Editing an antibody against a CopG domain protein

The binder, an antibody Fv, covers helical surfaces and adjoining loops on a ribbon-helix-helix CopG domain-containing protein from Selenomonadaceae.

Target: MRNLQVLLSEEEHKGLEKRAETEGLPLSVYVRSLLLGDEDEFSAAYKEALARVTALAPGTEFNLKSLFGTDWTQSRGTKLTLGRTFYEMVRSSAVPTVKALGKDSSNIMQYKRL

Starting design: VH: QVQLQESGPGLVKPSETLSLTCTVSGFLVSKRNWHWVRQAPGKGLEWLGVIFKSGDTEYNTPFTSRLTISVDTSKNQFSLKLSSVTAADTAVYYCARSYFSPMDHWGQGTLVTVSS VL: EIVLTQSPDFQSVTPKEKVTITCRASQSIFPVLHWYQQKPDQSPKLLIKHILYLQSGIPSRFSGSGSGTDFTLTINSLEAEDAATYYCQQAYEWPLTFGQGTKLEIK

The two are predicted to dock like this:
């Protein structure tokens, strides 16, 4: 993981924040998706997770592995980052259709579609 | 725009190896997952296997001992080899692209007949 | 291995009518179910991913629904060009499997 730092004016930063909010993405996820486009494994996986959550019936319990099924093939770094980011977005009510149920016996975070 | 084109012999003798190539244009083969799917005449679709952009593969259970899927990034191609064929392997063979599990682009298909 | 059973196998349908095709899985496969259309002598085309997401360029008369083991493809007002064979496909677990297909013809 390497950092890229870019100086932005206050207006540029506010504009990106507003665009990220419109897309329902954390600012860093949104900016990464703009820079990498379709090649960004993490941003693609995050958008995919949101889409699959929408397809779940209310009351359905899931984790990220069961949500992706055979598509749970991302790199270890992507899986860890996705787990952390999705949990943060759920806890912050940025994904209001999901609540966290806590970790299971295998230390895997469980969720419920509301 | 992405295009996929299957190529290879249309006729293969029993017990020999069926070998097909899918040429990918308008997109780098290294950036997605690539599937082979076949359809026997008048029958439904049968998934054969996939090669992931990582190089890892998954094969359908009946084919694990005789199917090989590989990628040639220098030619922007991926290929199928199916050994020990019988008449039951006669089908139209499709190559397809996926980002995840949905196969969003398909080749036009090539008929392979297994006959003496 | 997950078996997908479609119903009906075949249906002859009048233009403008509503058509419903079902796909039943041998176990719960949510949400990883996709729908494909295959017109005569053509390759399959992705219609709907993840039960309900219509692909770009697909007419809005197509829709998908379902959960658990029971999934439905609906064509709300059939057009002549919709005559084709339709397949559901799961990707919940290996191997990937297709339903046996549902062939629609125009009366």
């Amino acid at each position: 993981m390497r950092n890229l730092q870019v100086l932005l004016s206050e207006e540029e930063h506010k504009g990106l924040e507003k665009r990220a909010e419109t897309e329902g993405l954390p600012l860093s996820v949104y900016v990464r998706s703009l820079l990498l486009g379709d090649e960004d494994e993490f941003s693609a996986a995050y958008k995919e997770a949101l889409a699959r959550v929408t397809a779940l019936a209310p009351g359905t319990e899931f984790n990220l592995k069961s949500l992706f099924g055979t598509d749970w093939t991302q790199s270890r770094g992507t899986k860890l980052t996705l787990g952390r980011t999705f949990y943060e977005m759920v806890r912050s009510s940025a994904v209001p259709t999901v609540k966290a149920l806590g970790k299971d016996s295998s230390n895997i975070m469980q969720y419920k579609r509301l | 725009q992405v295009q996929l084109q299957e190529s290879g012999p249309g006729l293969v003798k029993p017990s020999e190896t069926l070998s097909l190539t899918c040429t990918v244009s308008g997109f780098l083969v290294s950036k997605r997952n690539w599937h082979w799917v076949r359809q026997a005449p008048g029958k439904g679709l049968e998934w054969l296997g996939v090669i992931f952009k990582s190089g890892d593969t998954e094969y359908n259970t009946p084919f694990t001992s005789r199917l090989t899927i590989s990628v040639d990034t220098s030619k922007n191609q991926f290929s199928l080899k199916l050994s020990s064929v019988t008449a039951a392997d006669t089908a139209v063979y499709y190559c397809a692209r996926s980002y995840f599990s949905p196969m969003d682009h398909w080749g036009q298909g090539t008929l392979v007949t297994v006959s003496s | 291995e997950i078996v997908l059973t479609q119903s009906p196998d075949f249906q002859s349908v009048t233009p403008k009518e509503k058509v419903t095709i079902t796909c039943r899985a041998s176990q719960s496969i949510f949400p990883v179910l996709h729908w494909y259309q295959q017109k005569p002598d053509q390759s399959p085309k992705l219609l709907i991913k993840h039960i309900l997401y219509l692909q770009s360029g697909i007419p809005s008369r197509f829709s998908g629904s379902g959960s658990g083991t029971d999934f439905t493809l609906t064509i709300n007002s059939l057009e002549a060009e919709d005559a084709a064979t339709y397949y559901c496909q799961q990707a919940y677990e290996w191997p990937l499997t297709f339903g046996q297909g549902t062939k629609l013809e125009i009366k």

All structures and binding outcomes here are computed predictions, not measurements. Each candidate is compared with the parent, the best design so far. Numbering is sequential along each chain, and residues without a heavy-chain or light-chain label are the target's.

1. Q: Light-chain Phe30 rests on Leu56 and Thr60, and light-chain Leu52 on Ala55. Do light-chain Phe30Asn and Leu52Thr make a stronger or weaker binder?

A: Neither; it is predicted to be about on par with the parent. The asparagine keeps Thr60 and the threonine grazes Ala55, suggesting that neither site needs a large hydrophobic group.

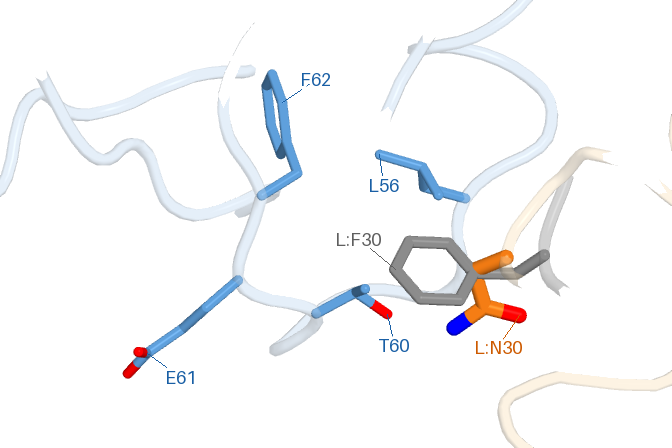
Light-chain Phe30Asn, old side chain gray and new orange, with target Leu56 and Thr60 in blue. These views use one predicted model apiece and draw its polar contacts as dashes; a bond that most other predictions lack is treated as absent in the text.

2. Q: Heavy-chain Phe100 lies against Ala44, Glu48, Phe68 and Asp71, and light-chain Leu52 against Ala55. Would heavy-chain Phe100Asn with light-chain Leu52Met be an upgrade?

A: No, a large predicted downgrade. The binder cannot be placed reliably, so no contacts explain the loss.

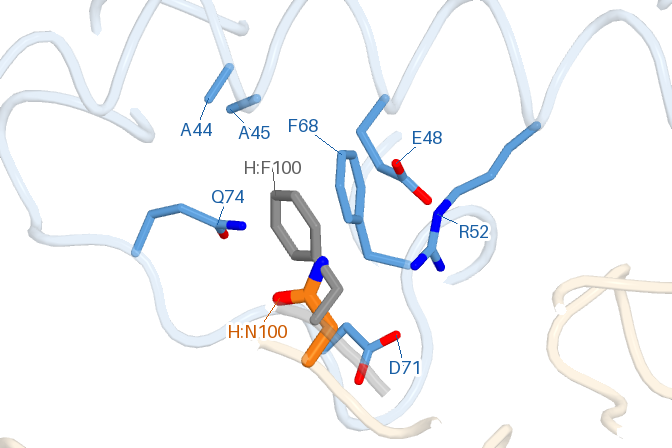
Heavy-chain Phe100Asn with target Ala44, Glu48, Phe68 and Asp71.

3. Q: Light-chain His50 hydrogen-bonds to Glu48 and touches Arg52, while heavy-chain Phe100 also meets Glu48. What's the verdict on heavy-chain Phe100His with light-chain His50Trp?

A: Unfavorable: much weaker predicted binding. No dependable pose emerges. Both edits may disturb the fit around Glu48, but their effects cannot be separated.

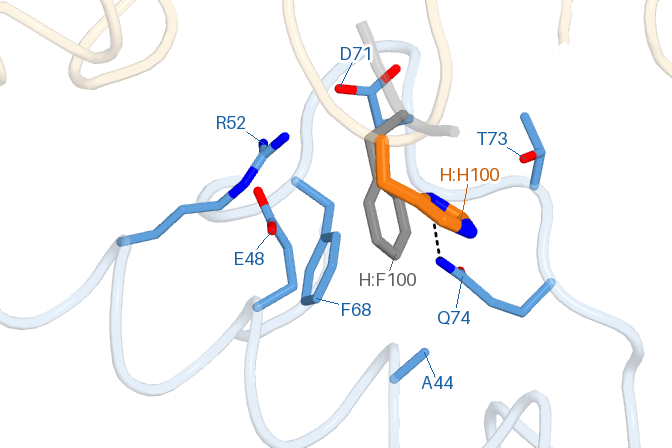
Heavy-chain Phe100His with target Glu48, Arg52 and Phe68.

4. Q: Light-chain Tyr53 touches Ala51 and Thr54 and hydrogen-bonds to the Ala51 backbone, along the helix that heavy-chain Phe100 contacts. What does light-chain Tyr53Ile with heavy-chain Phe100Asn do?

A: It greatly weakens predicted binding. The pose is uncertain, though isoleucine lacks the hydroxyl that could make that bond.

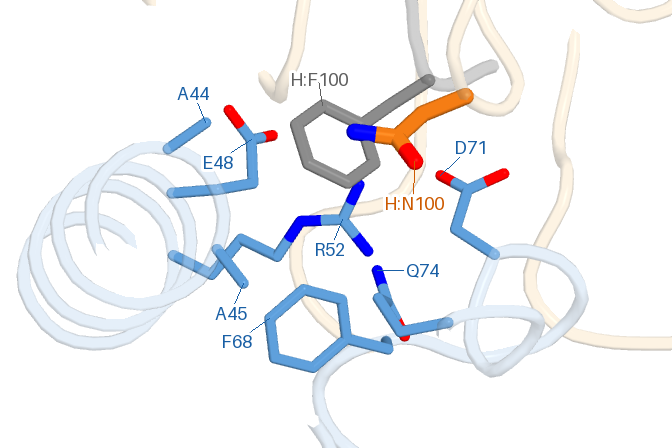
Heavy-chain Phe100Asn with target Ala44, Glu48 and Phe68.

5. Q: Light-chain Phe30, in CDR-L1, covers Leu56 and Thr60. Is the light-chain Phe30Leu candidate stronger or weaker than the parent?

A: Much stronger in the prediction, and it becomes the parent. Leucine keeps Leu56 and trades Thr60 for Ser66. A branched hydrophobic side chain probably fits here better than a rigid ring or a polar amide.

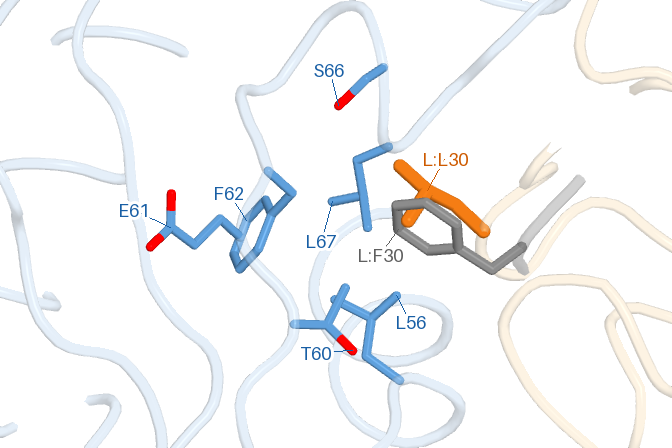
Light-chain Phe30Leu with target Leu56, Thr60 and Ser66.

6. Q: Heavy-chain Met103 has no lasting target contact, and light-chain Leu52 touches Ala55. Would heavy-chain Met103Leu with light-chain Leu52Phe be an upgrade?

A: No, a steep computed downgrade. The leucine also makes no lasting contact, while the phenylalanine adds Thr54. The ring may fit poorly, or the heavy-chain edit may unsettle CDR-H3.

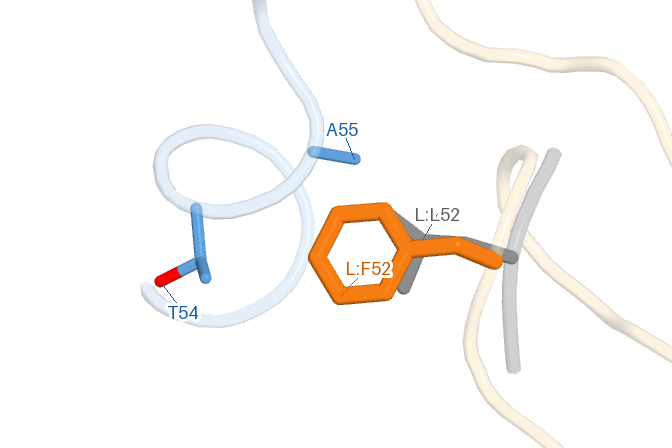
Light-chain Leu52Phe with target Thr54 and Ala55.

7. Q: Heavy-chain Ser101 hydrogen-bonds to Asp71 through backbone and side chain, and light-chain Leu52 sits on Ala55. What's the verdict on heavy-chain Ser101Gly with light-chain Leu52Ile?

A: Favorable: stronger predicted binding, and both edits carry forward. Glycine keeps the backbone bond and isoleucine keeps Ala55. Heavy-chain Phe100 leaves Asp71 for Gln74 and its backbone bonds to Arg52, while light-chain Lys49 gains a salt bridge with Glu48. Glycine's flexibility may let CDR-H3 resettle, though either edit could be responsible.

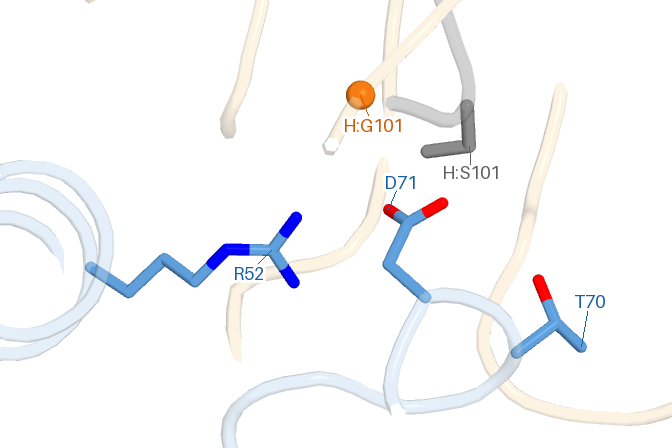
Heavy-chain Ser101Gly with target Arg52, Thr70 and Asp71.

8. Q: Heavy-chain Tyr99 brushes Glu41, Ala44 and Asp71, and light-chain Ile52 rests on Ala55. What does heavy-chain Tyr99Pro with light-chain Ile52Phe do?

A: It sharply weakens modelled binding. Proline makes no stable contact, the new ring adds Thr54, and heavy-chain Phe100 loses its Arg52 bond. Proline may distort the loop, or the ring may suit the helix poorly.

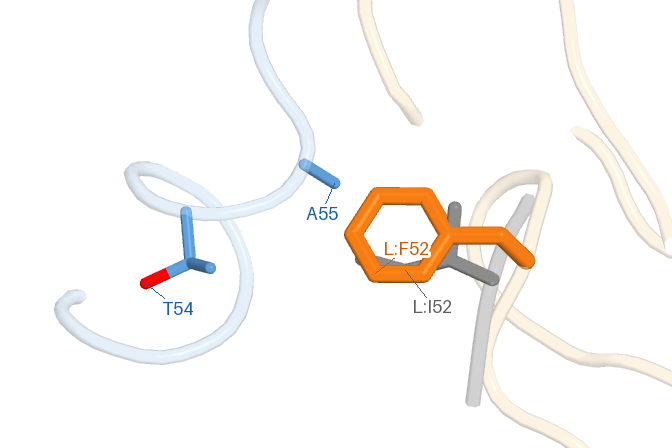
Light-chain Ile52Phe with target Thr54 and Ala55.

9. Q: Heavy-chain Phe100 now contacts Glu41, Ala44, Ala45, Glu48 and Gln74, with its backbone bonded to Arg52. Is the heavy-chain Phe100Thr candidate stronger or weaker?

A: Neither; predicted binding is about level, and the parent stays. The ring's packing and the bond from heavy-chain Gly101 to Asp71 disappear, but the Arg52 bond survives. The ring seems dispensable in this parent.

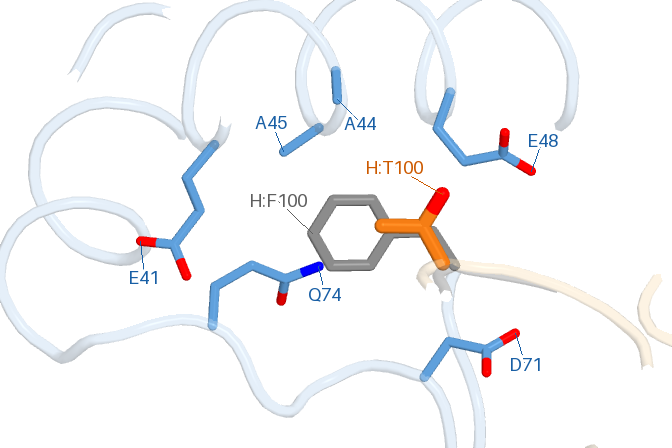
Heavy-chain Phe100Thr with target Ala44, Glu48 and Gln74.

10. Q: Light-chain Ile52 touches Ala55, and light-chain Leu96 touches Thr70. Would light-chain Ile52His and Leu96His be an upgrade?

A: No, a predicted downgrade. Both contacts persist, and light-chain His96 adds a hydrogen bond to Thr70. Partly burying polar rings may cost more than that bond returns.

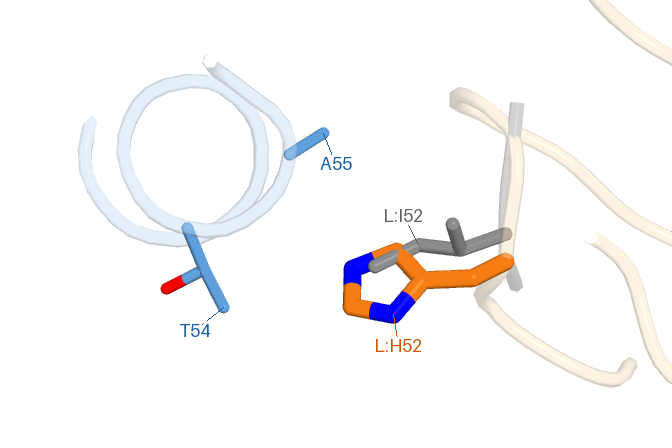
Light-chain Ile52His with target Thr54 and Ala55.

11. Q: The backbone of heavy-chain Gly101 bonds to Asp71, and light-chain Trp94 leans on Thr70. What's the verdict on heavy-chain Gly101Asn with light-chain Trp94Ser?

A: Unfavorable: far weaker computed binding. Asparagine adds a bond to Asp71, but serine hardly reaches Thr70 and the Glu48 salt bridge breaks. Lost cover over Thr70 or reduced loop flexibility could explain it.

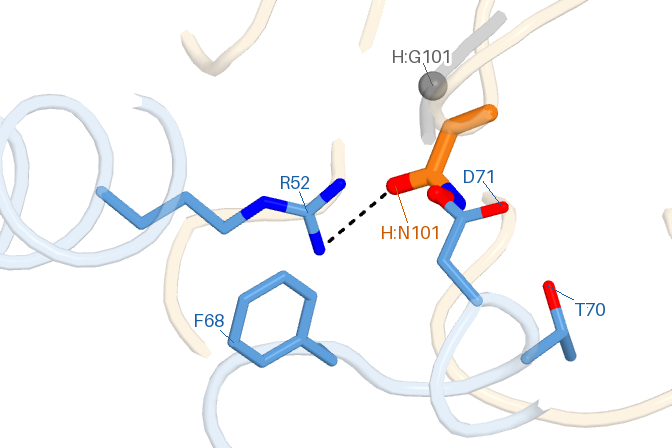
Heavy-chain Gly101Asn with target Thr70 and Asp71.

12. Q: Light-chain Val32 skims Arg52, Leu67 and Phe68, while heavy-chain Phe100 lies along the Glu48 helix and bonds to Arg52. What does light-chain Val32Asn with heavy-chain Phe100Thr do?

A: It strengthens predicted binding, and both edits enter the parent. Asparagine hydrogen-bonds to the Ser66 backbone, and threonine keeps the Arg52 bond. Since the threonine alone changes little, the gain probably comes from asparagine replacing loose contact with a well-placed bond.

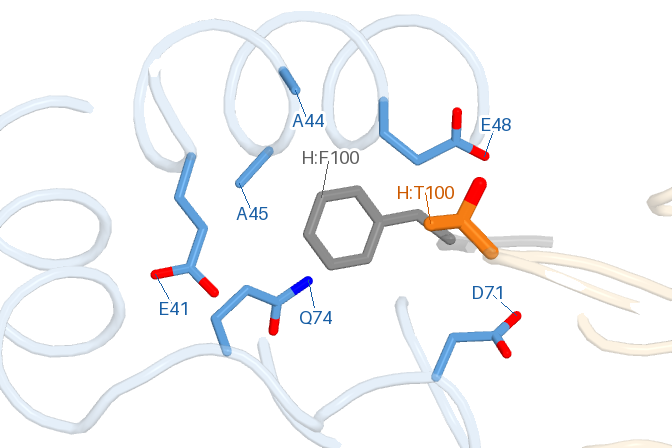
Heavy-chain Phe100Thr with target Glu41, Ala44 and Glu48.

13. Q: Light-chain Ile52 now covers Thr54 and Ala55, and light-chain Trp94 covers Thr70. Would light-chain Ile52Asn and Trp94Ser be an upgrade?

A: No, a large modelled downgrade. Both new residues only graze those partners, light-chain His50 loses a bond to Arg52, and light-chain Tyr53 loses its Ala51 bond. These polar replacements probably leave the interface too loosely packed.

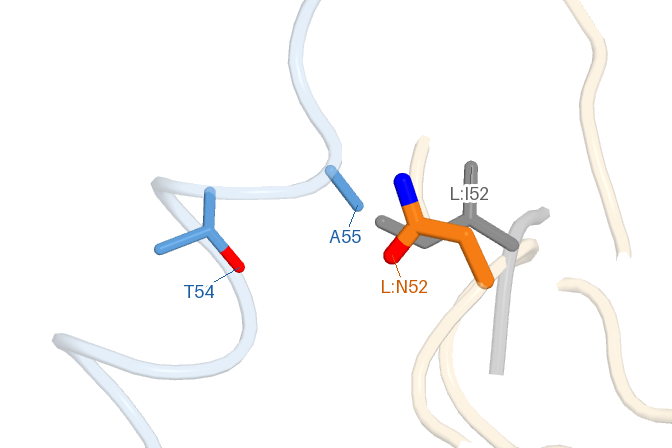
Light-chain Ile52Asn with target Thr54 and Ala55.

14. Q: Light-chain Pro31 nestles among Arg52, Leu56 and Leu67, and light-chain Asn32 bonds to Ser66. What's the verdict on light-chain Pro31Thr and Asn32Tyr?

A: Unfavorable: much weaker predicted binding. Without a trustworthy pose, lost proline rigidity and crowding by tyrosine are only guesses.

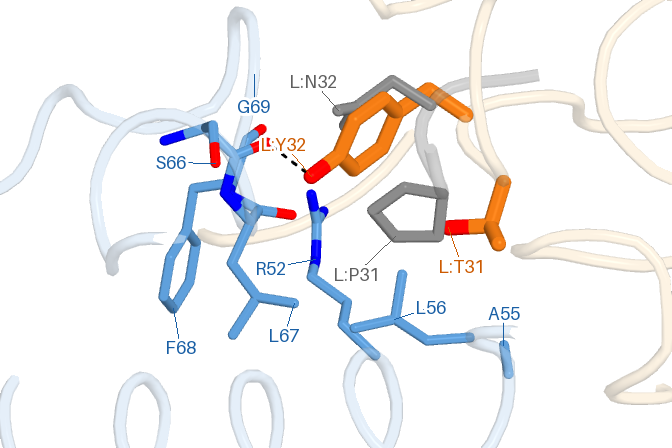
Light-chain Pro31Thr and Asn32Tyr with target Arg52, Leu56, Ser66 and Leu67.

15. Q: Light-chain Asn32 bonds to Ser66, and the backbone of light-chain Ala91 bonds to Thr70. What do light-chain Asn32Trp and Ala91Gln do?

A: They greatly weaken computed binding. Tryptophan keeps a Ser66 bond and presses on Arg52, Leu56 and Leu67, while glutamine adds bonds to Thr70 and Asp71. However, heavy-chain Thr100 and light-chain Pro31 lose their hold on Arg52, suggesting that added bulk displaces better contacts.

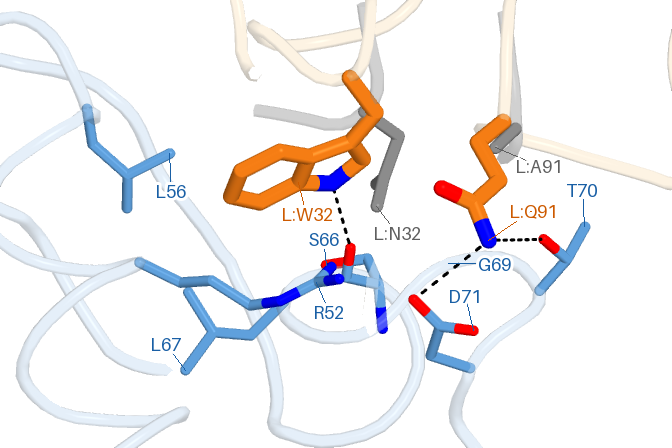
Light-chain Asn32Trp and Ala91Gln with target Arg52, Ser66, Thr70 and Asp71.

16. Q: Heavy-chain Thr100 and light-chain Ala91 bond through their backbones to Arg52 and Thr70, respectively. Is heavy-chain Thr100Ala with light-chain Ala91Ile stronger or weaker than the parent?

A: Far weaker, as modelled. Isoleucine keeps the Thr70 bonds and the new alanine touches Glu48, but both that alanine and light-chain His50 lose their Arg52 bonds. Either edit might shift the loops around Arg52.

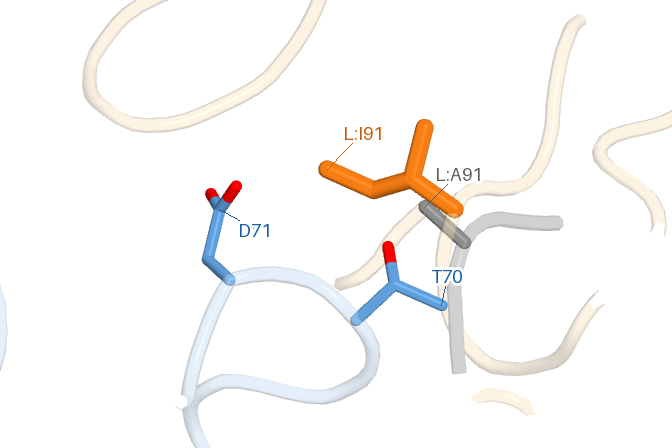
Light-chain Ala91Ile with target Thr70 and Asp71.

The best design is candidate 12, predicted to bind far better than the start, with a confidently modelled interface. It carries heavy-chain Phe100Thr and Ser101Gly, and light-chain Phe30Leu, Val32Asn and Leu52Ile.

Final design: VH: QVQLQESGPGLVKPSETLSLTCTVSGFLVSKRNWHWVRQAPGKGLEWLGVIFKSGDTEYNTPFTSRLTISVDTSKNQFSLKLSSVTAADTAVYYCARSYTGPMDHWGQGTLVTVSS VL: EIVLTQSPDFQSVTPKEKVTITCRASQSILPNLHWYQQKPDQSPKLLIKHIIYLQSGIPSRFSGSGSGTDFTLTINSLEAEDAATYYCQQAYEWPLTFGQGTKLEIK

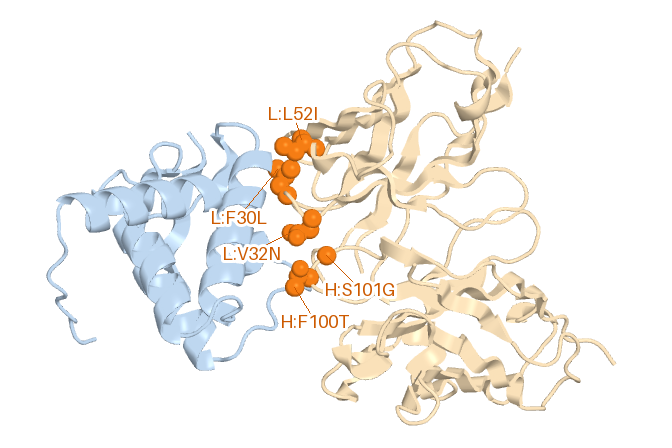
The final complex, target pale blue and binder pale orange, with side chains that differ from the start as orange spheres.

The predictions favor an interface carried mainly by the light chain. The clearest preferences are light-chain Leu30, a branched hydrophobic residue against Leu56, and light-chain Asn32, a compact hydrogen-bond donor to the Ser66 backbone. Between them, light-chain Pro31 fits against Arg52, Leu56 and Leu67. Light-chain Ile52 and Tyr53 cover the helix from Ala51 to Ala55. Thr70 takes backbone bonds from light-chain Ala91 and Tyr92, and hydrophobic cover from light-chain Trp94 and Leu96. Arg52 bonds to light-chain His50 and the backbone of heavy-chain Thr100, a position that needs no ring beside heavy-chain Gly101.

On the evidence of paired edits only, the predictions disfavor rings at light-chain 32 and 52, bulk at light-chain 91, serine at light-chain 94, and asparagine or histidine at heavy-chain 100. They favor preserving the fit around Arg52 and Thr70 over simply adding contacts.